Engineer: The target is an HTH merR-type domain-containing protein from Lachnospiraceae, with this sequence: MEKALLTSKDASNLIGCSQSTLRNYEVEGLIIPVMKVGKRRYYSSSQVQKFIVECCGGSDEIAYVQGRFFMTSLDVQQRLSLSYEALDELDKQGVLSPCRRLPLSHKRLYSERDVENFISSL

The starting binder is a nanobody: EVQLVESGGGLVQAGGSLRLSCAASGSISSFKMMGWYRQAPGKQRVVVASITSGGSTFYSNSVKGRFTISRDNAKNTVYLQMNSLKPEDTAVYYCWLWKSGGGDYWGQGTQVTVSS

Folding the sequences together gives this model.
Amino acid sequence: MEKALLTSKDASNLIGCSQSTLRNYEVEGLIIPVMKVGKRRYYSSSQVQKFIVECCGGSDEIAYVQGRFFMTSLDVQQRLSLSYEALDELDKQGVLSPCRRLPLSHKRLYSERDVENFISSL
Amino acid sequence: EVQLVESGGGLVQAGGSLRLSCAASGSISSFKMMGWYRQAPGKQRVVVASITSGGSTFYSNSVKGRFTISRDNAKNTVYLQMNSLKPEDTAVYYCWLWKSGGGDYWGQGTQVTVSS
Repeated sequence: MEKALLTSKDASNLIGCSQSTLRNYEVEGLIIPVMKVGKRRYYSSSQVQKFIVECCGGSDEIAYVQGRFFMTSLDVQQRLSLSYEALDELDKQGVLSPCRRLPLSHKRLYSERDVENFISSL
Repeated sequence: EVQLVESGGGLVQAGGSLRLSCAASGSISSFKMMGWYRQAPGKQRVVVASITSGGSTFYSNSVKGRFTISRDNAKNTVYLQMNSLKPEDTAVYYCWLWKSGGGDYWGQGTQVTVSS
């Protein structure tokens, strides 16, 4: 059952960014809270899913594994002992790919599940 | 393999305009993000503007309000309209496309020089 309202913490976790980055997206007009109560910002599930698809190049599928869902390119490089170039080659081959990229910075985000699945396949 | 060819660069006086084009050798409709980076002499390559498959556009603060990114999927082309050019816009401009499972695709770059 999907929650009607998400806090800034919930929304940023689903997107894979910090709360300060989410605030910057609001300043830039990329995603605006549906409601503010006092100083707290709230988002709908549907607007977060739409943001992920339309602004991050991702699917609306979100997988939660033990509370950590995303790894940066640096995290993956360290986890796999690979260079940036080797990681880029895995993406080109469709073997291990980012699930989305953050707008503005184009920062790559990898699903933790995809990385662990890749490791298990070795 | 999709190849990218930039055109439209050149020498222009400050305040002038240029339109960059990035022609892809294949369909761009499958790409999730498309955009332009630039690299000034002695500096790192940085994002200028991007557009997603959903039509959302993003701009670096230094170009916001002056540059406009667009695409034409029928022509497999991404554009950057650059208005009110400044000397600090002088750089090699690179077309960039990305899709998950395909990696980053880069053009060869086109020089833009803005004289004061």

How does it sit?

Analyst: Every structure, gain and loss here is a computational estimate, not a measurement. Numbering runs sequentially along each chain, with no antibody scheme. The binder's CDR3 lies against target D91 and the stretch from S97 to R101, and its D104 forms salt bridges with target R101 and R108. CDR1 and CDR2 meet target E54 to G57, while binder Y37, V47, S50 and W96 gather around target H106.

Engineer: Summarise what G101A, in CDR3, does to binding.

Analyst: Predicted binding is unaltered, so the parent, our best design so far, stays. The glycine backbone hydrogen-bonds to target D91 and S97. Alanine keeps only the S97 bond, and binder W98 loses contact with target P98, apparently at little cost.

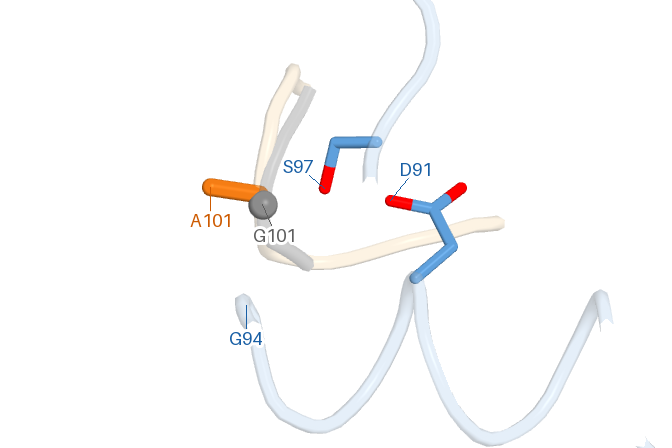
G101A near target D91, G94 and S97, with the old side chain gray, the new one orange and target residues blue. Throughout, dashed lines are the polar contacts of just the one model drawn; the text goes by what most predictions agree on, which may be fewer bonds.

Engineer: Say we combine M33E in CDR1 with G101S. Gain, loss or no real change?

Analyst: A large predicted loss, with no reliable placement on the target. Binder M33 packs against target C56 and R101, and a charge may suit that spot poorly, but I can't separate the two mutations.

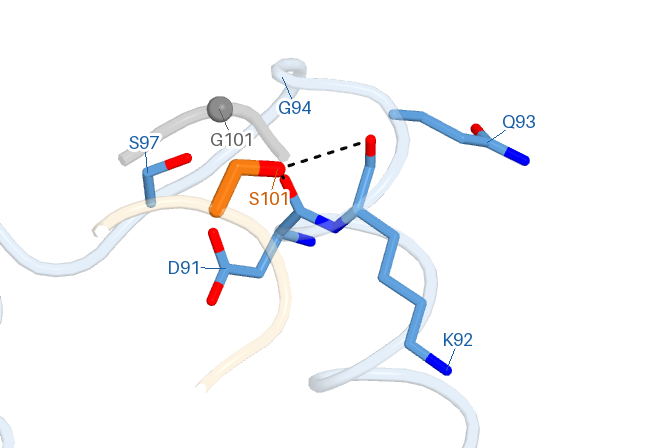
G101S beside target D91, K92 and S97.

Engineer: What happens with K32N, in CDR1?

Analyst: Predicted binding stays put. Lysine rests against target G57, and asparagine hydrogen-bonds to that residue's backbone instead, seemingly an even trade. The parent stands.

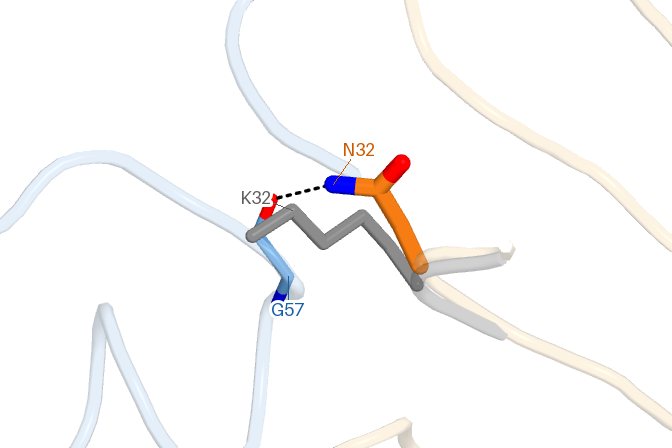
K32N next to target G57.

Engineer: Is W98E, in CDR3, expected to increase affinity?

Analyst: No, a large decrease is expected, and the candidate finds no convincing pose. The tryptophan hydrogen-bonds to target D91 and lies against P98, R100 and R101. Glutamate probably can't replace that broad surface, and it would bring negative charge near D91.

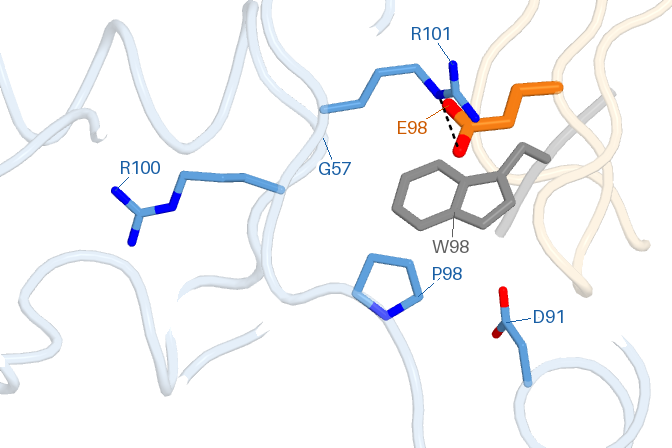
W98E among target D91, P98, R100 and R101.

Engineer: Is F58P, in CDR2, predicted to improve on the parent?

Analyst: Yes, it's a predicted improvement and becomes the parent. Phenylalanine touches target L30, C55 and P103, whereas proline touches L104. Binder S53 and G54 gain hydrogen bonds to the backbone of target V53 and E54 respectively, and binder D104 gains one to target D88, though binder W98 leaves target R100. The smaller, stiffer residue may let CDR2 settle against the target's helix.

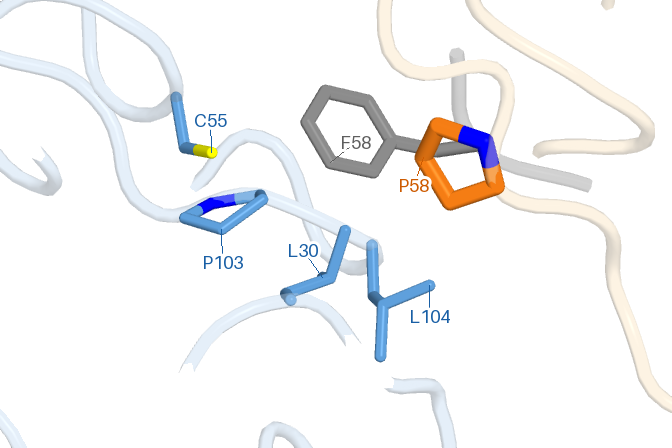
F58P with target L30, C55, P103 and L104.

Engineer: Before I order S53D in CDR2 with S100I in CDR3, do they hurt?

Analyst: Yes, predicted binding suffers. Binder S53 hydrogen-bonds to the backbone of target V53 and E54, but aspartate only grazes V53, and binder G54 loses its bond to E54. Isoleucine gives up serine's bond to the target P98 backbone for glancing contacts. This candidate alone can't apportion the blame.

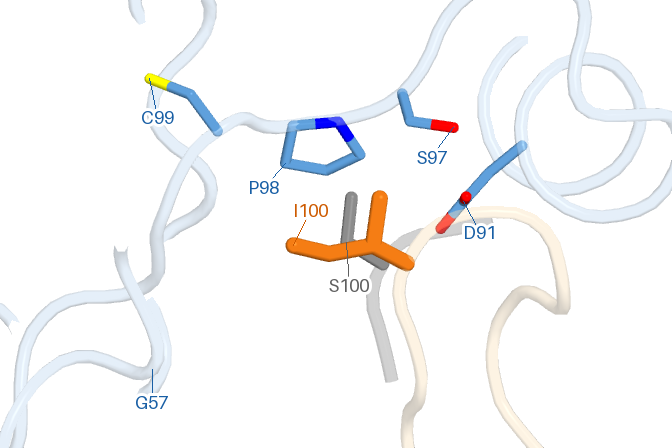
S100I near target G57 and S97 to C99.

Engineer: What's the consequence of G54S, in CDR2?

Analyst: Reduced binding is predicted. A backbone-to-backbone hydrogen bond with target E54 gives way to simple packing. Glycine may permit a loop shape that a side chain disfavors.

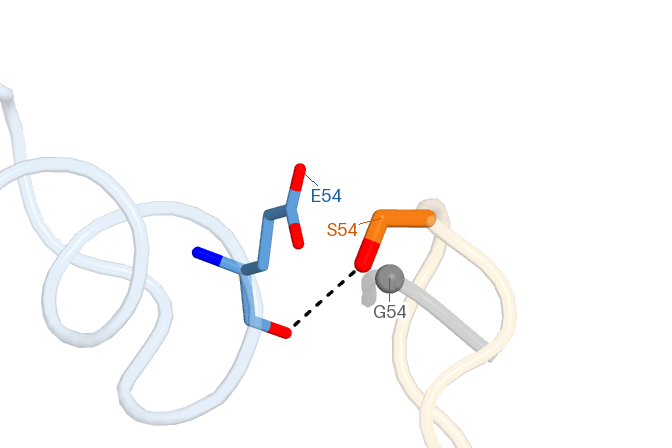
G54S against target E54.

Engineer: Say we put in G54L plus G102T in CDR3. Gain, loss or neither?

Analyst: A large predicted loss. Leucine merely rests on target E54 and threonine brushes target D91 and K92, where each glycine makes a backbone hydrogen bond. Binder S53 and W98 also lose bonds to target V53 and D91. Either mutation could contribute.

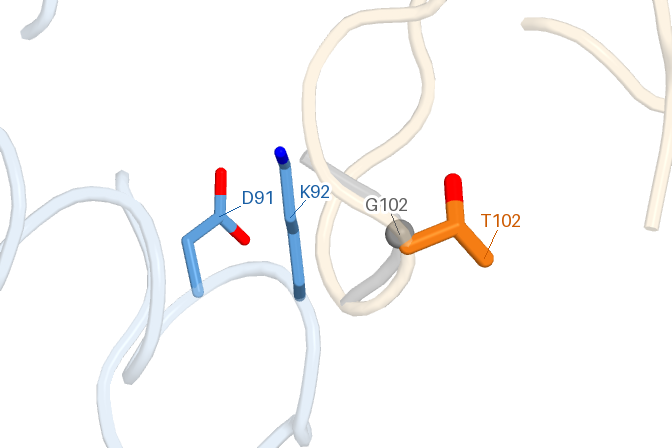
G102T beside target D91 and K92.

Engineer: What happens with G101W and D104Q together?

Analyst: Predicted binding drops sharply, and no dependable pose emerges. Glutamine removes the charge that pairs with target R101 and R108, while tryptophan adds bulk where the loop meets target D91 and S97. Both are plausible causes.

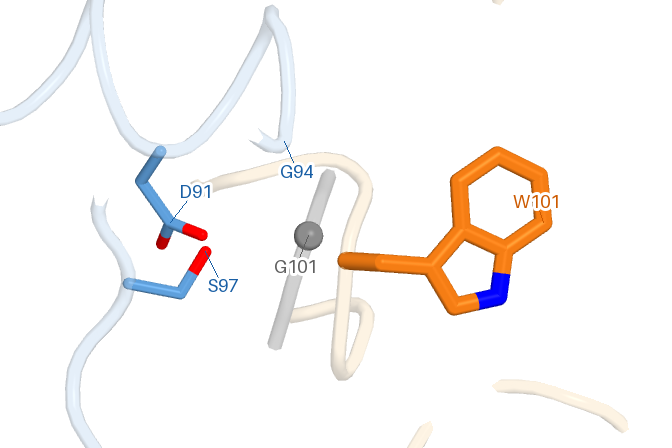
G101W laid onto the parent's pose, near target D91, G94 and S97.

Engineer: Should G103I, in CDR3, raise affinity?

Analyst: No, a large decrease is expected, with the placement left uncertain. The glycine backbone hydrogen-bonds to target D91, an approach that may leave no room for a branched side chain.

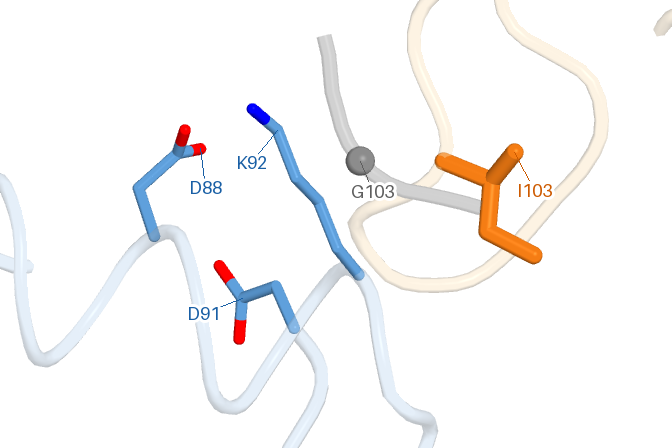
G103I near target D88, D91 and K92.

Engineer: Does W98E improve on the parent now that it carries P58?

Analyst: No, it's again a large predicted step backward, without a credible pose. Here the tryptophan still bonds to target D91 and covers P98 and R101, so the CDR2 change doesn't seem to make it dispensable.

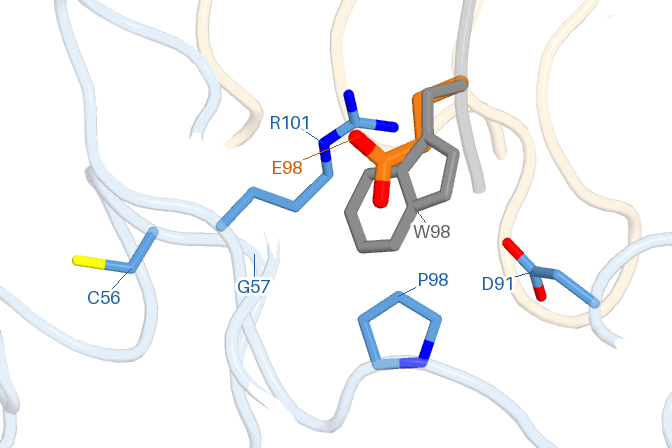
W98E laid onto the parent's pose, near target D91, P98 and R101.

Engineer: Before G103N goes on the order sheet, does it hurt?

Analyst: Yes, badly, by prediction. Asparagine leans on target K92, and the backbone bond to D91 goes. Binder W98 loses target D91 and P98, and binder S100 loses its bond to P98, suggesting that the loop is displaced.

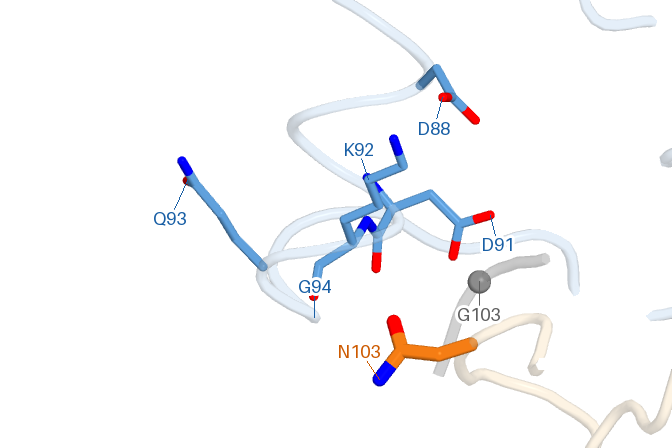
G103N near target D88, D91 and K92.

Engineer: Sum up W96T, at the base of CDR3.

Analyst: Greatly reduced binding is predicted. Tryptophan packs against target H106, while threonine makes no lasting contact. Binder M33 also loses target C56, and binder G102 its bond to target D91. Despite new contacts by binder S50 and D104, the large ring seems needed to support its neighbors.

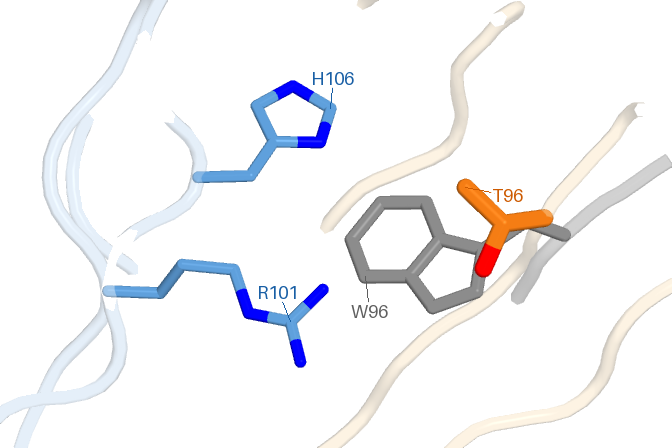
W96T with target R101 and H106.

Engineer: And if we engineer in G103Y, is that a gain, a loss or no change?

Analyst: A large predicted loss. Like asparagine, tyrosine trades the target D91 bond for contact with K92, and the same contacts of binder W98 and S100 disappear.

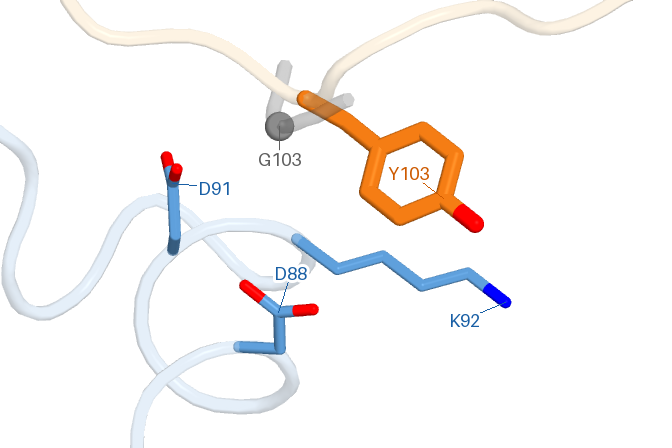
G103Y near target D88, D91 and K92.

Engineer: What happens with G103F?

Analyst: Predicted binding falls steeply, and the pose is unresolved. Branched, polar and aromatic replacements all fare poorly, which suggests that glycine's smallness or flexibility matters beside target D91.

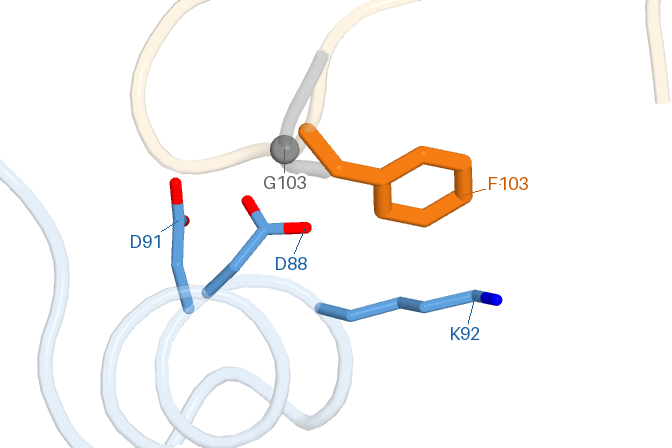
G103F near target D88, D91 and K92.

Engineer: Is G54A expected to increase affinity?

Analyst: No, a decrease is expected. Alanine touches target E54 but loses the backbone bond, and binder S53 loses its bond to target V53. Binder W98 regains target R100, yet even a methyl group seems too much for this turn.

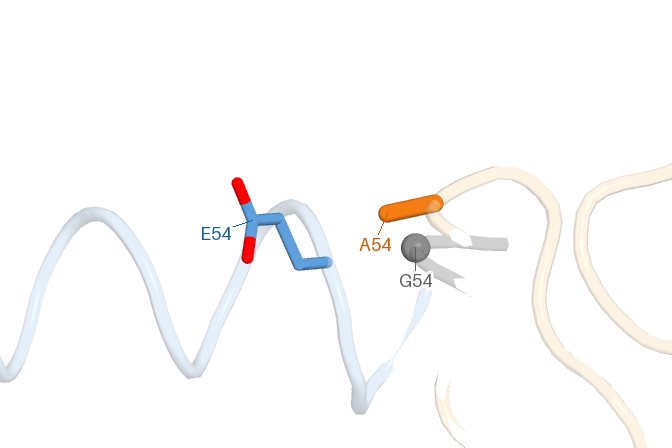
G54A against target E54.

Engineer: Is S53D alone an improvement?

Analyst: No, it's a predicted step backward. Serine's bonds to target V53 and E54 vanish, as do those from binder G54 to target E54 and binder D104 to target D88. Aspartate can't donate a side-chain hydrogen bond and may be repelled by E54. This mutation could account for the earlier loss alongside S100I.

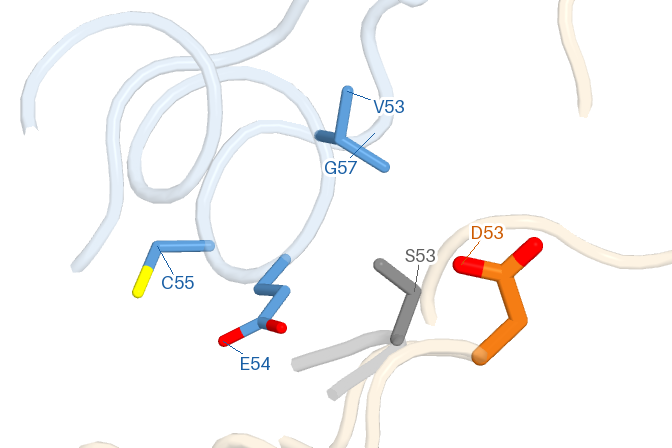
S53D near target V53, E54, C55 and G57.

Engineer: Before I order S100L with G102S, does that pair hurt?

Analyst: No, it's predicted to help, and this candidate becomes the parent. Leucine swaps the bond to target P98 for packing against C99, while serine only skims target D91 and K92. Binder W98 gains target R100 but loses P98, and it and binder G101 lose their bonds to D91, as does position 102. Nonpolar packing may compensate, but the contacts don't clearly explain the gain, and neither mutation can be credited alone.

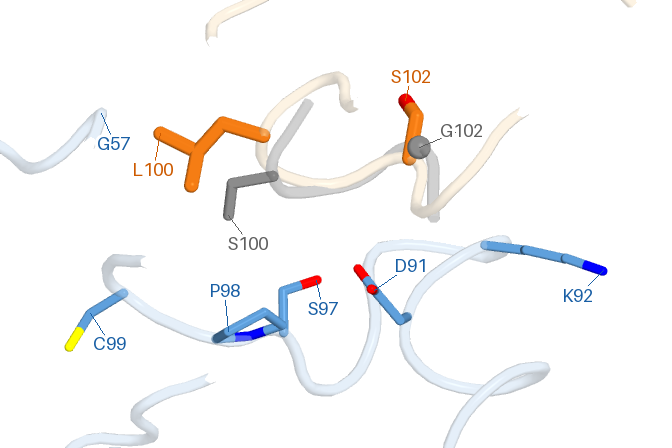
S100L and G102S with target D91, K92 and C99.

Engineer: Summarise the effect of T52Y, in CDR2.

Analyst: Enhanced binding is predicted, so it's carried forward. Threonine bonds to the target E54 backbone and touches C55. Tyrosine gives up that bond but packs against C55, P103 and H106, and hydrogen-bonds to H106 and the L104 backbone. Binder M33 also gains target H106, and binder L100 gains target G58. The ring apparently bridges two patches, with its hydroxyl finding polar partners.

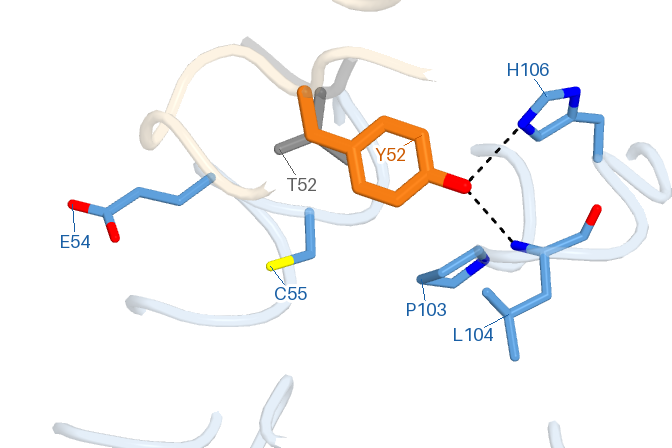
T52Y among target E54, C55, P103, L104 and H106.

Engineer: Which design is best overall?

Analyst: The one carrying T52Y, F58P, S100L and G102S, which has a confidently modelled interface and is predicted to bind far better than the start: EVQLVESGGGLVQAGGSLRLSCAASGSISSFKMMGWYRQAPGKQRVVVASIYSGGSTPYSNSVKGRFTISRDNAKNTVYLQMNSLKPEDTAVYYCWLWKLGSGDYWGQGTQVTVSS

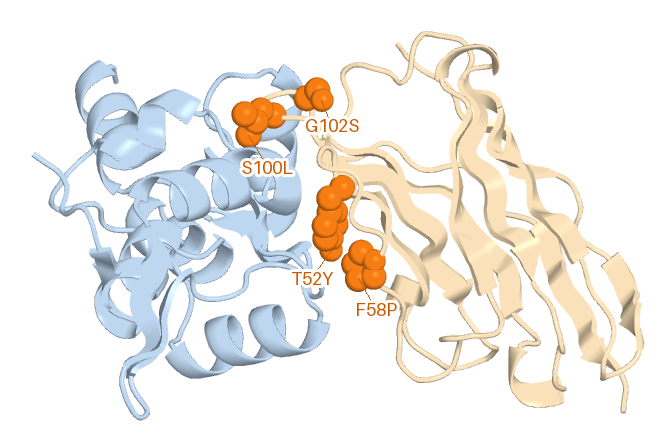
The final complex, with the target pale blue, the binder pale orange and side chains that differ from the start as orange spheres.

Engineer: So what does this target want from a binder?

Analyst: The predictions favor surrounding target H106 with aromatic and hydrogen-bonding side chains, here binder Y37, S50, Y52 and W96, supported by M33 and V47. In CDR2 they favor a small donor at 53 and glycine at 54 against the backbone of target V53 and E54, plus proline at 58 against target L104.

In CDR3 they favor tryptophan at 98 against target R100 and R101, glycine at 103, and the L100 and S102 pair. Binder D104 keeps its salt bridges to target R101 and R108, though its value isn't isolated. Binder 32 tolerates asparagine and 101 alanine, at least in the starting design. The changes to avoid are acids at binder 53 or 98, shrinking the tryptophan at 96, and adding side chains at 54 or 103.